A tyrosine on one of the helices marks this site on the HTH lysR-type domain-containing protein from Halomonas, with acidic, basic and nonpolar side chains in the surface around it. The binder is a nanobody, numbered sequentially along its chain.

Target: MRAEQVQAFIDVTEHGSFAAAARHTGLKRSTLSAAVNALEDSLGVALFERSGNSLTLTAVGDSVLPDCYRLLTSVSRIKKHCHQHLQGVESQLELPAMTPCPKCFGAR

Starting nanobody: QVQLQESGGGLVQAGGSLRLSCAASGNSSSINGMGWYRQAPGKEREFVAGIFYRYPDYADSVKGRFTISRDNAKNTVYLQMNSLKPEDTAVYYCAAFSIRSYEEYWGQGTQVTVSS

Predicted starting complex, target first:
Amino acid sequence: MRAEQVQAFIDVTEHGSFAAAARHTGLKRSTLSAAVNALEDSLGVALFERSGNSLTLTAVGDSVLPDCYRLLTSVSRIKKHCHQHLQGVESQLELPAMTPCPKCFGAR
Amino acid sequence: QVQLQESGGGLVQAGGSLRLSCAASGNSSSINGMGWYRQAPGKEREFVAGIFYRYPDYADSVKGRFTISRDNAKNTVYLQMNSLKPEDTAVYYCAAFSIRSYEEYWGQGTQVTVSS
Repeated sequence: MRAEQVQAFIDVTEHGSFAAAARHTGLKRSTLSAAVNALEDSLGVALFERSGNSLTLTAVGDSVLPDCYRLLTSVSRIKKHCHQHLQGVESQLELPAMTPCPKCFGAR
Repeated sequence: QVQLQESGGGLVQAGGSLRLSCAASGNSSSINGMGWYRQAPGKEREFVAGIFYRYPDYADSVKGRFTISRDNAKNTVYLQMNSLKPEDTAVYYCAAFSIRSYEEYWGQGTQVTVSS
């Protein structure tokens, strides 16, 4: 499981289709599809229902989506902290930052 | 750059209601989550409510009384505050987060005063 695969899952979810997500991200539709398929393979579950005319989350996909936001928010914080350190602004860490599920991150 | 504009604050009696609004403008299509923090005099800024996609979350002190919602077409987040208490008196700040750009944005704040 890789952060870019989780990001692709979020992008497709937020935009409602692989085509719309591709347009908004500038990625190829096939790149997003491959990333989501790789995520599903590594997790051993389907995250989207593929039946019918519309894209919908599976029950598992809906249940893990808050954790996916939490993961990507943590990745963002790590990167921001490192960039601020290199610029000499270590005291401006994003704390207490808004998170998708403050209680799901333990202490806050 | 994203700019946040709060509105809807004011003076209200205990037990009353207010609705806060925060509109995001500028390069706002990259915003993944929006929410509200508050700061009472002499206290640290604390989380009130936030929403990523369709997943709202609330501080324990406001659960059941406050409702956050988001209109993605207008890039606007709302905070419906019901059953207000004097301890809800604070400056309420809108916040927005972009995961891809690792940026957080803050509004100027709007005063909410709840009289007993």

Nothing here is measured: the structures are computed, and each change in binding reflects how a predictive model rates that mutant's interface. Every mutant is made from, and compared with, the best design so far, called the template. Replacements are always in the nanobody, and the residues they contact belong to the target.

Problem: N32 in CDR1 hydrogen-bonds to the target's E14, while R100 in CDR3 rests against Q7 and forms a salt bridge with D11. What does N32->A + R100->T do?

Solution: The mutant is predicted to bind much more weakly, and it cannot be placed reliably on the target. Alanine has no side-chain hydrogen bond to offer, and threonine is short and uncharged, so either loss could be responsible.

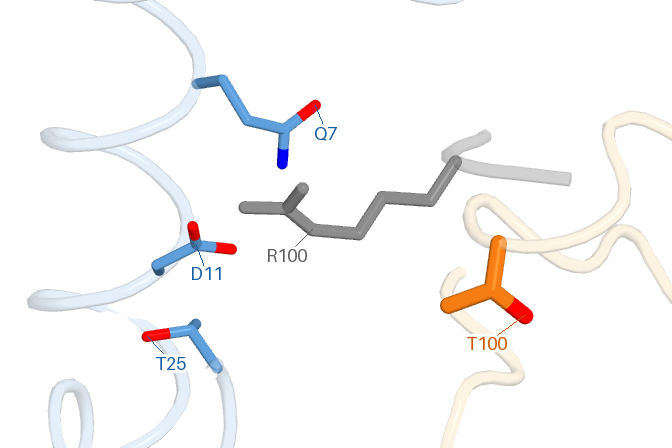
R100->T laid onto the template's pose near Q7, D11 and T25, with the old side chain gray, the new one orange and target residues blue. The close-ups each come from a single predicted structure, whose polar contacts are dashed; the text follows the consensus of the predictions, so the two can differ.

Problem: Consider Y58->R + R100->Y. Y58 in CDR2 has no steady partner, and R100 pairs with the target's D11. How does this mutant compare?

Solution: Predicted binding is far weaker, with no dependable pose. Tyrosine keeps the bulk of arginine but lacks its charge, which suggests that size is not enough beside D11, although R58 may also do harm.

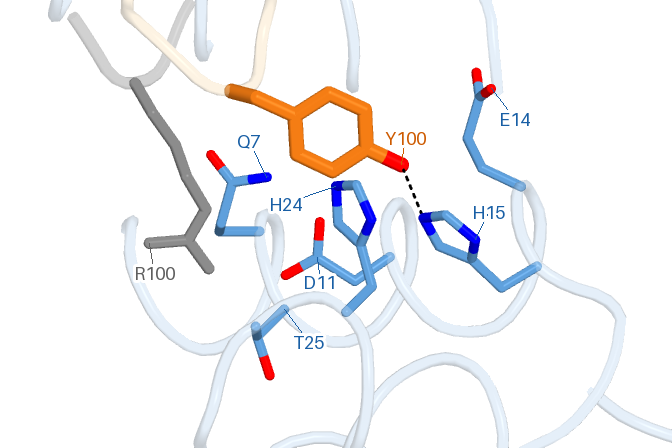
R100->Y among the target's Q7, D11, E14, H15, H24 and T25.

Problem: F97->V + R100->Q changes a CDR3 residue with no consistent contact, along with the arginine at the target's Q7 and D11. What follows?

Solution: This mutant is predicted to bind more weakly, and its position is uncertain. Glutamine can donate hydrogen bonds but cannot form a salt bridge, a plausible cost that is not separable from that of V97.

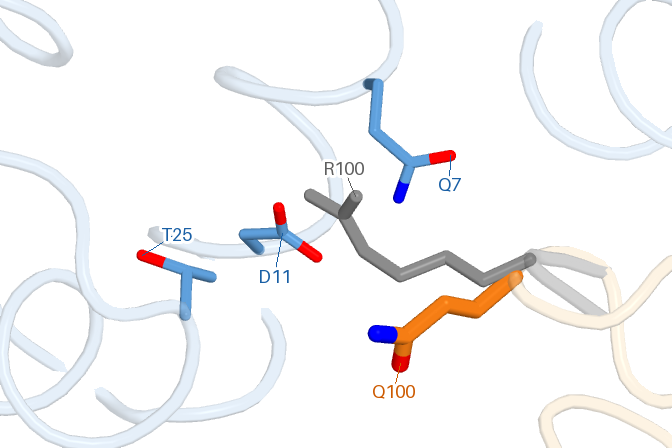
R100->Q beside the target's Q7, D11 and T25.

Problem: G33 in CDR1 makes no regular contact, and F52 in CDR2 lies against the target's Y69. What is expected of G33->E + F52->T?

Solution: Predicted binding is about the same, so the template stays. T52 still meets Y69, and E33 grazes the target's P102. The pose shifts, and the nanobody's F47, Y53 and Y55 lose contact with the target's P102, E14 and Y69, respectively. Position 52 apparently can do without a ring.

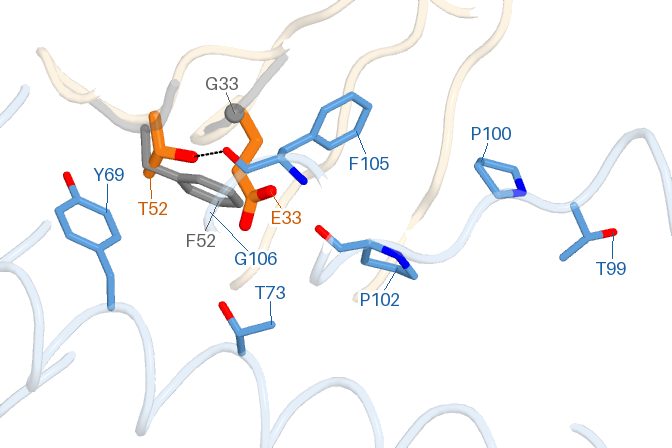
F52->T and G33->E near the target's Y69, T73, P100 and P102.

Problem: In I51->L + Y102->K, the CDR2 isoleucine has no steady partner, while the CDR3 tyrosine lies along the target's S76, K79, K80 and H83. Which way does binding move?

Solution: The mutant is predicted to bind far more weakly, and no clear pose emerges. A lysine facing the target's lysines is probably repelled, though an effect of L51 on the loop cannot be excluded.

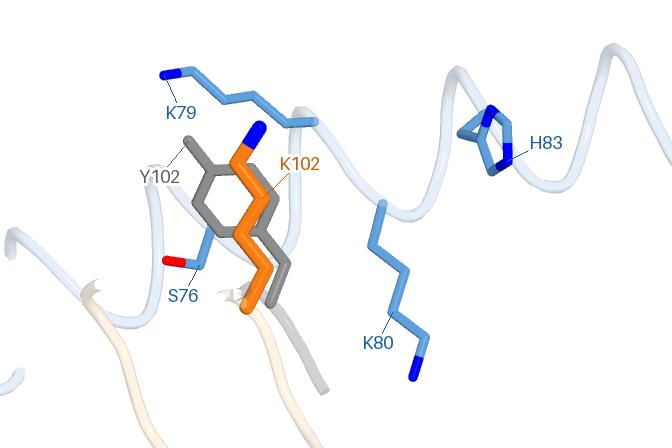
Y102->K next to the target's S76, K79, K80 and H83.

Problem: R54 in CDR2 forms a salt bridge with the target's D62, as R100 does with D11. What happens with R54->M + R100->Q?

Solution: Much weaker binding is predicted, without a trustworthy pose. Both new side chains are fairly long but neutral, so neither can match an aspartate's charge. How the cost divides between them is unknown.

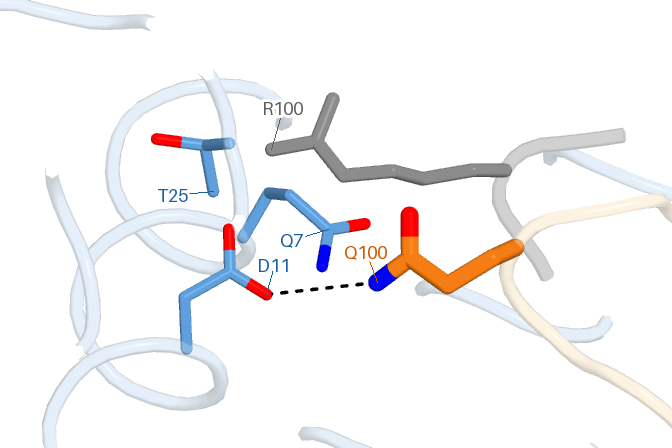
R100->Q with the target's Q7, D11 and T25.

Problem: F52 touches the target's Y69, and E104 in CDR3 pairs with K80. How does F52->E + E104->R fare?

Solution: It is predicted to bind much more weakly and finds no convincing placement. Glutamate puts a charge against an aromatic ring, while arginine turns attraction to K80 into likely repulsion. Either could explain the result.

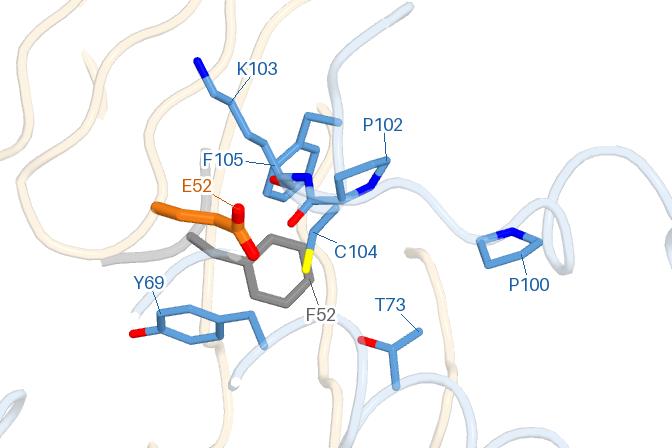
F52->E near the target's Y69, T73, P100 and F105.

Problem: Take G35->K + R54->Q, where G35 in CDR1 has no regular contact and R54 pairs with the target's D62. What is the effect?

Solution: Predicted binding falls sharply, and the pose is unresolved. Glutamine gives up the charge that matches D62, but a long lysine in place of glycine may also crowd the nanobody's loops or the interface.

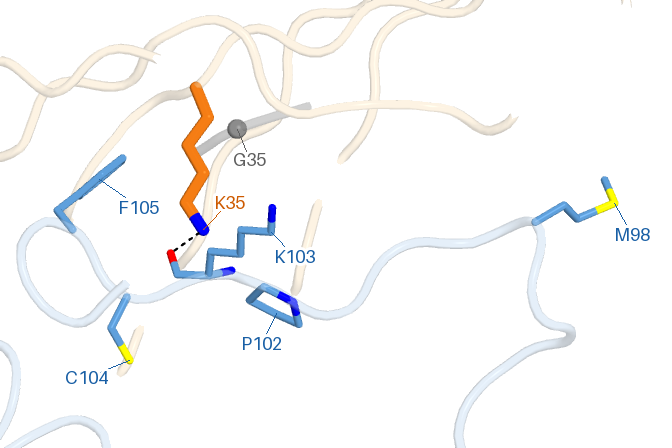
G35->K near the target's M98, P102, K103, C104 and F105.

Problem: I99 in CDR3 touches the target's Y69 and L72, and its backbone hydrogen-bonds to S76. Y102 lies along S76, K79, K80 and H83. What does I99->F + Y102->D bring?

Solution: The mutant is predicted to bind more tightly and becomes the template. F99 covers Y69, L72 and T73, without the backbone bond, and D102 forms a salt bridge with K79. In the shifted pose, the nanobody's D57 pairs with R70 and its R100 reaches E4 and T25, while framework F47 leaves the target's P102. A broader nonpolar surface and a complementary charge are both plausible contributors.

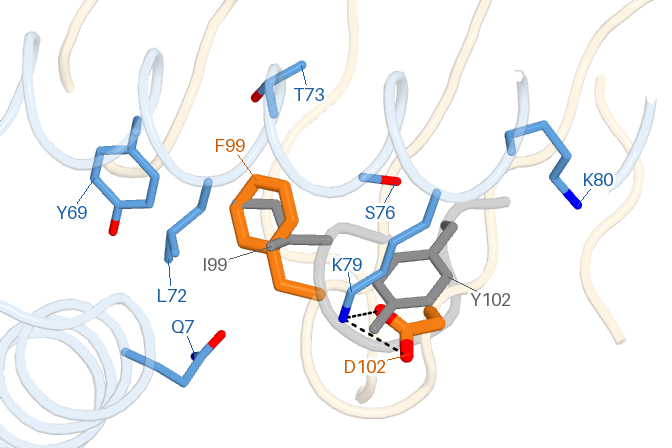
I99->F and Y102->D against the target's Y69, L72, T73, S76, K79 and K80.

Problem: R100 now forms salt bridges with the target's E4 and D11 and touches Q7 and T25, while N32 hydrogen-bonds to E14. What about N32->D + R100->Q?

Solution: This mutant is predicted to bind far more weakly, with no reliable pose. It removes a positive charge and adds a negative one opposite an acidic patch, so both replacements may hurt.

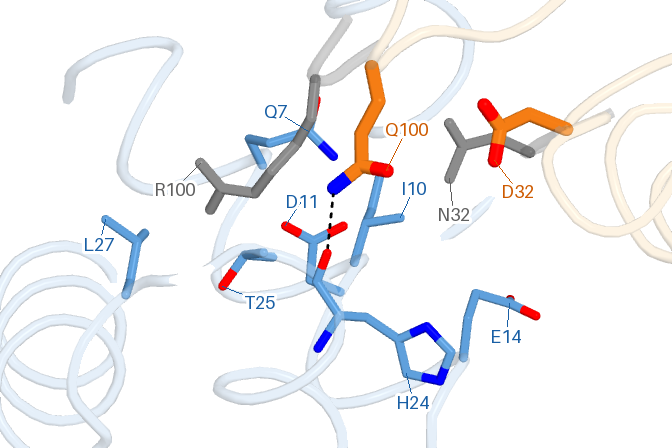
R100->Q and N32->D near the target's Q7, D11, E14 and T25.

Problem: F99 sits on the target's Y69, L72 and T73, and E104 currently pairs with R77 and leans on K80. How does F99->A + E104->D compare?

Solution: Binding is predicted to be much weaker, and the mutant cannot be positioned with confidence. Alanine probably leaves the nonpolar patch uncovered. Aspartate keeps the charge but may be too short to reach its partners.

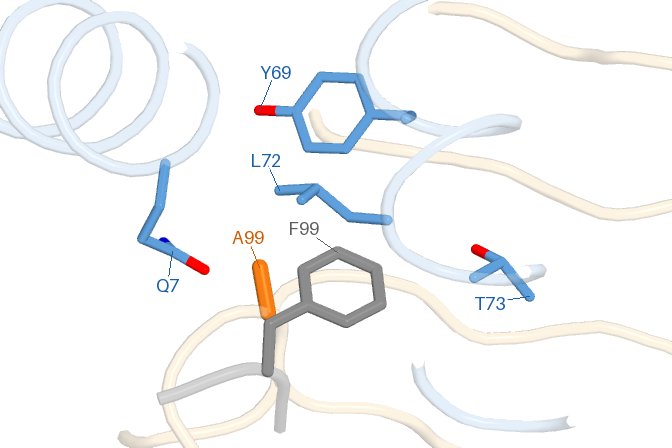
F99->A laid onto the template's pose, with the target's Q7, Y69, L72 and T73.

Problem: F52->Y + R54->H alters the residue lying on the target's Y69 and the one paired with D62. What changes?

Solution: Predicted binding is essentially unchanged, and the template is kept. Y52 touches Y69 and the target's P100, while H54 has no steady partner. The pose shifts, breaking the links from the nanobody's Y55 to D62 and D57 to R70, as well as E104's packing against K80. The R54 salt bridge thus seems dispensable here, though Y52 may be compensating.

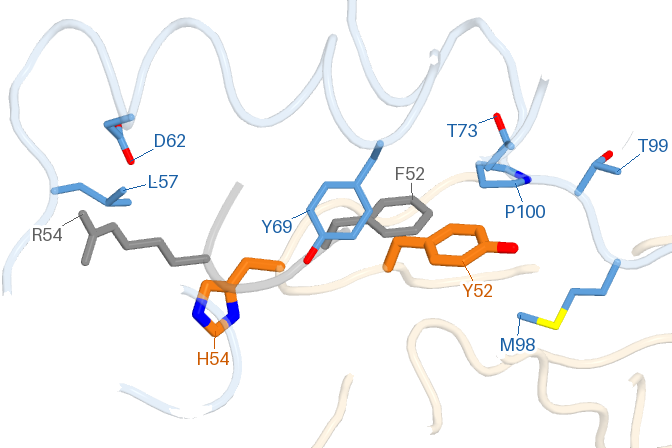
F52->Y and R54->H near the target's D62, Y69, T73 and P100.

Problem: I31 in CDR1 makes no consistent contact. Y55 in CDR2 hydrogen-bonds to the target's D62 and rests on L65, P66 and Y69. What results from I31->V + Y55->F?

Solution: Tighter binding is predicted, making this the new template. F55 gives up the hydrogen bond, keeps the packing and also reaches the target's F105, while V31 has no steady partner. As the pose shifts, the nanobody's D102 gains a hydrogen bond to S76 and its D57 parts from R70. The largely nonpolar patch may prefer a ring without a hydroxyl, but V31 could contribute indirectly.

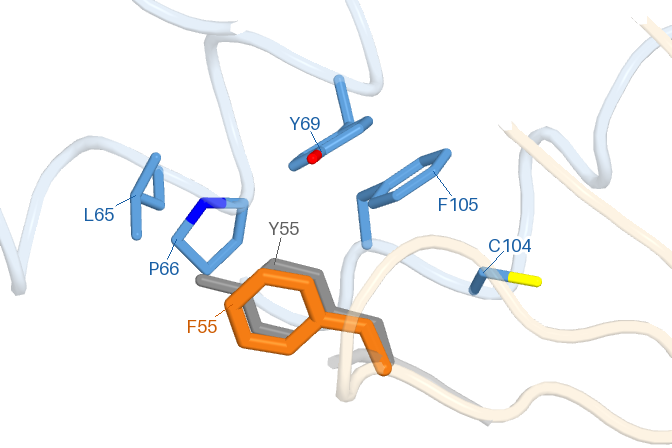
Y55->F, with the old binder laid onto the new pose, beside the target's L65, P66, Y69 and F105.

Problem: R54 pairs with the target's D62, and D102 bonds to S76 and pairs with K79. What does R54->D + D102->R do?

Solution: The mutant is predicted to bind much more weakly, and its pose is undetermined. Each replacement sets like charges face to face, so repulsion at either site is a likely cause.

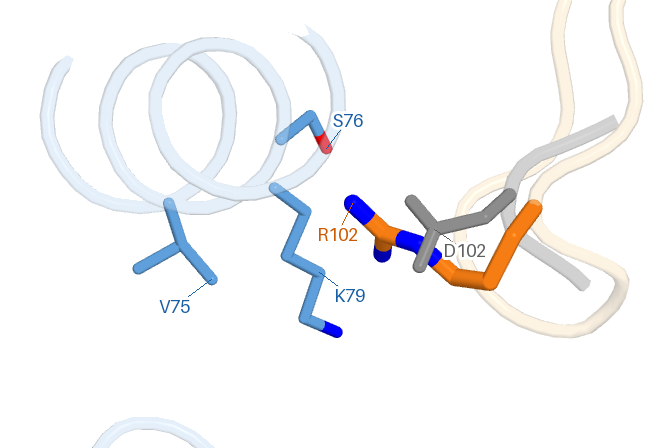
D102->R laid onto the template's pose, near the target's V75, S76 and K79.

Problem: S29 in CDR1 hydrogen-bonds to the target's H24, and A96 in CDR3 has no regular contact. How does S29->N + A96->Y fare?

Solution: Predicted binding drops steeply. N29 only brushes H24, Y96 finds no steady partner, and the shifted pose loses the bond from the nanobody's D102 to S76. These small changes hardly explain the drop, but the bulky tyrosine may disturb the base of CDR3.

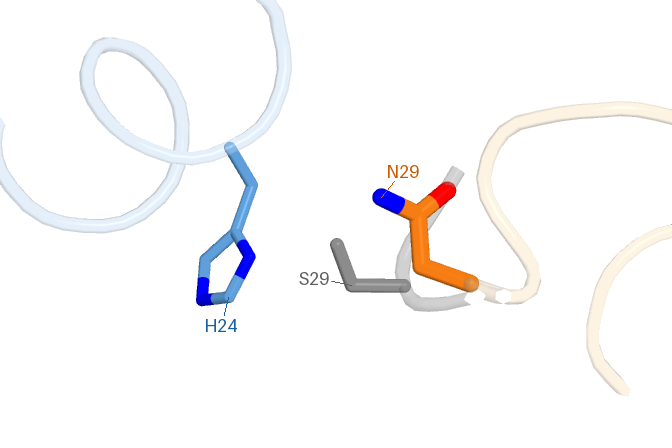
S29->N beside the target's H24.

Problem: With S29 bonded to the target's H24 and F97 now resting against the target's S76 and P100, what is expected of S29->N + F97->L?

Solution: This mutant is predicted to bind more tightly and becomes the template. N29 lightly touches H15 and H24, L97 just reaches S76, and the nanobody's D102 again loses its bond to S76. The contacts do not explain the gain. Since N29 and that lost bond also occur in the previous mutant, the contrast points to Y96 being harmful, L97 being helpful, or both.

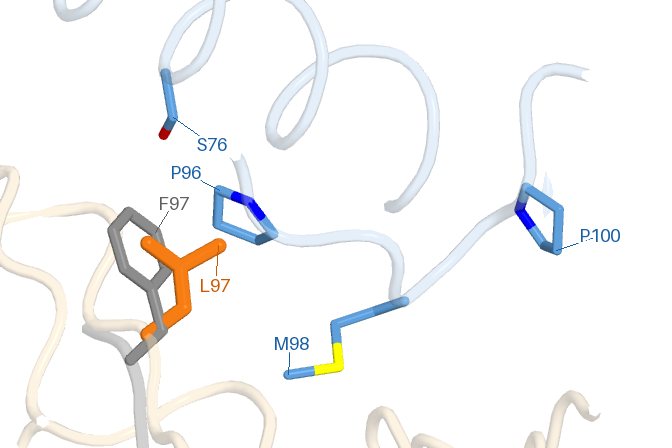
F97->L near the target's S76, P96, M98 and P100.

The best design overall carries S29->N + I31->V + Y55->F + F97->L + I99->F + Y102->D. It is predicted to bind much more tightly than the starting nanobody, with moderate confidence in the modelled interface.

Final nanobody: QVQLQESGGGLVQAGGSLRLSCAASGNSNSVNGMGWYRQAPGKEREFVAGIFYRFPDYADSVKGRFTISRDNAKNTVYLQMNSLKPEDTAVYYCAALSFRSDEEYWGQGTQVTVSS

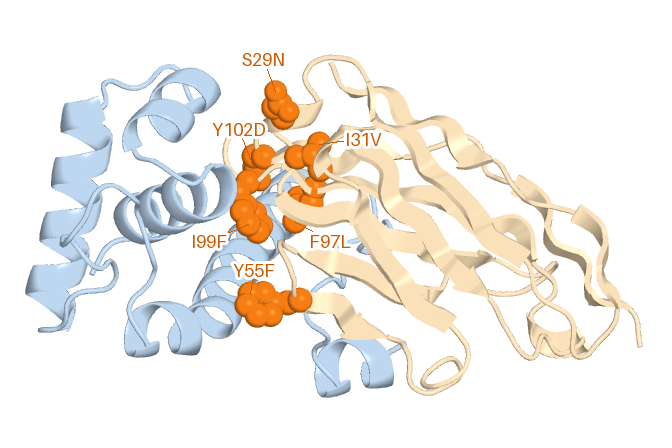
The final complex, with the target pale blue, the nanobody pale orange and side chains that differ from the start as orange spheres.

The predictions favor a binder that surrounds the target's Y69 with nonpolar and aromatic side chains. In the nanobody, F55 covers L65, P66 and Y69, F99 covers Y69, L72 and T73, and Y53 spans T13, E14, L65 and Y69. Position 52 also meets Y69 and is more forgiving, with threonine or tyrosine tolerated in the pairs tried.

Around this center, the predictions favor complementary charges: arginine at nanobody position 100 for the target's D11, and acidic residues at 102 and 104 for K79 and K80. N32 supplies a hydrogen bond to E14, and R54 pairs with D62, although a mutant with histidine there holds level.

They disfavor losing the arginine at 100, placing positive charge at 102 or 104, placing negative charge at 32, 52 or 54, shrinking 99 to alanine, and putting large side chains at 35 or 96. Because every replacement comes with a partner, each of these preferences is an inference from paired changes.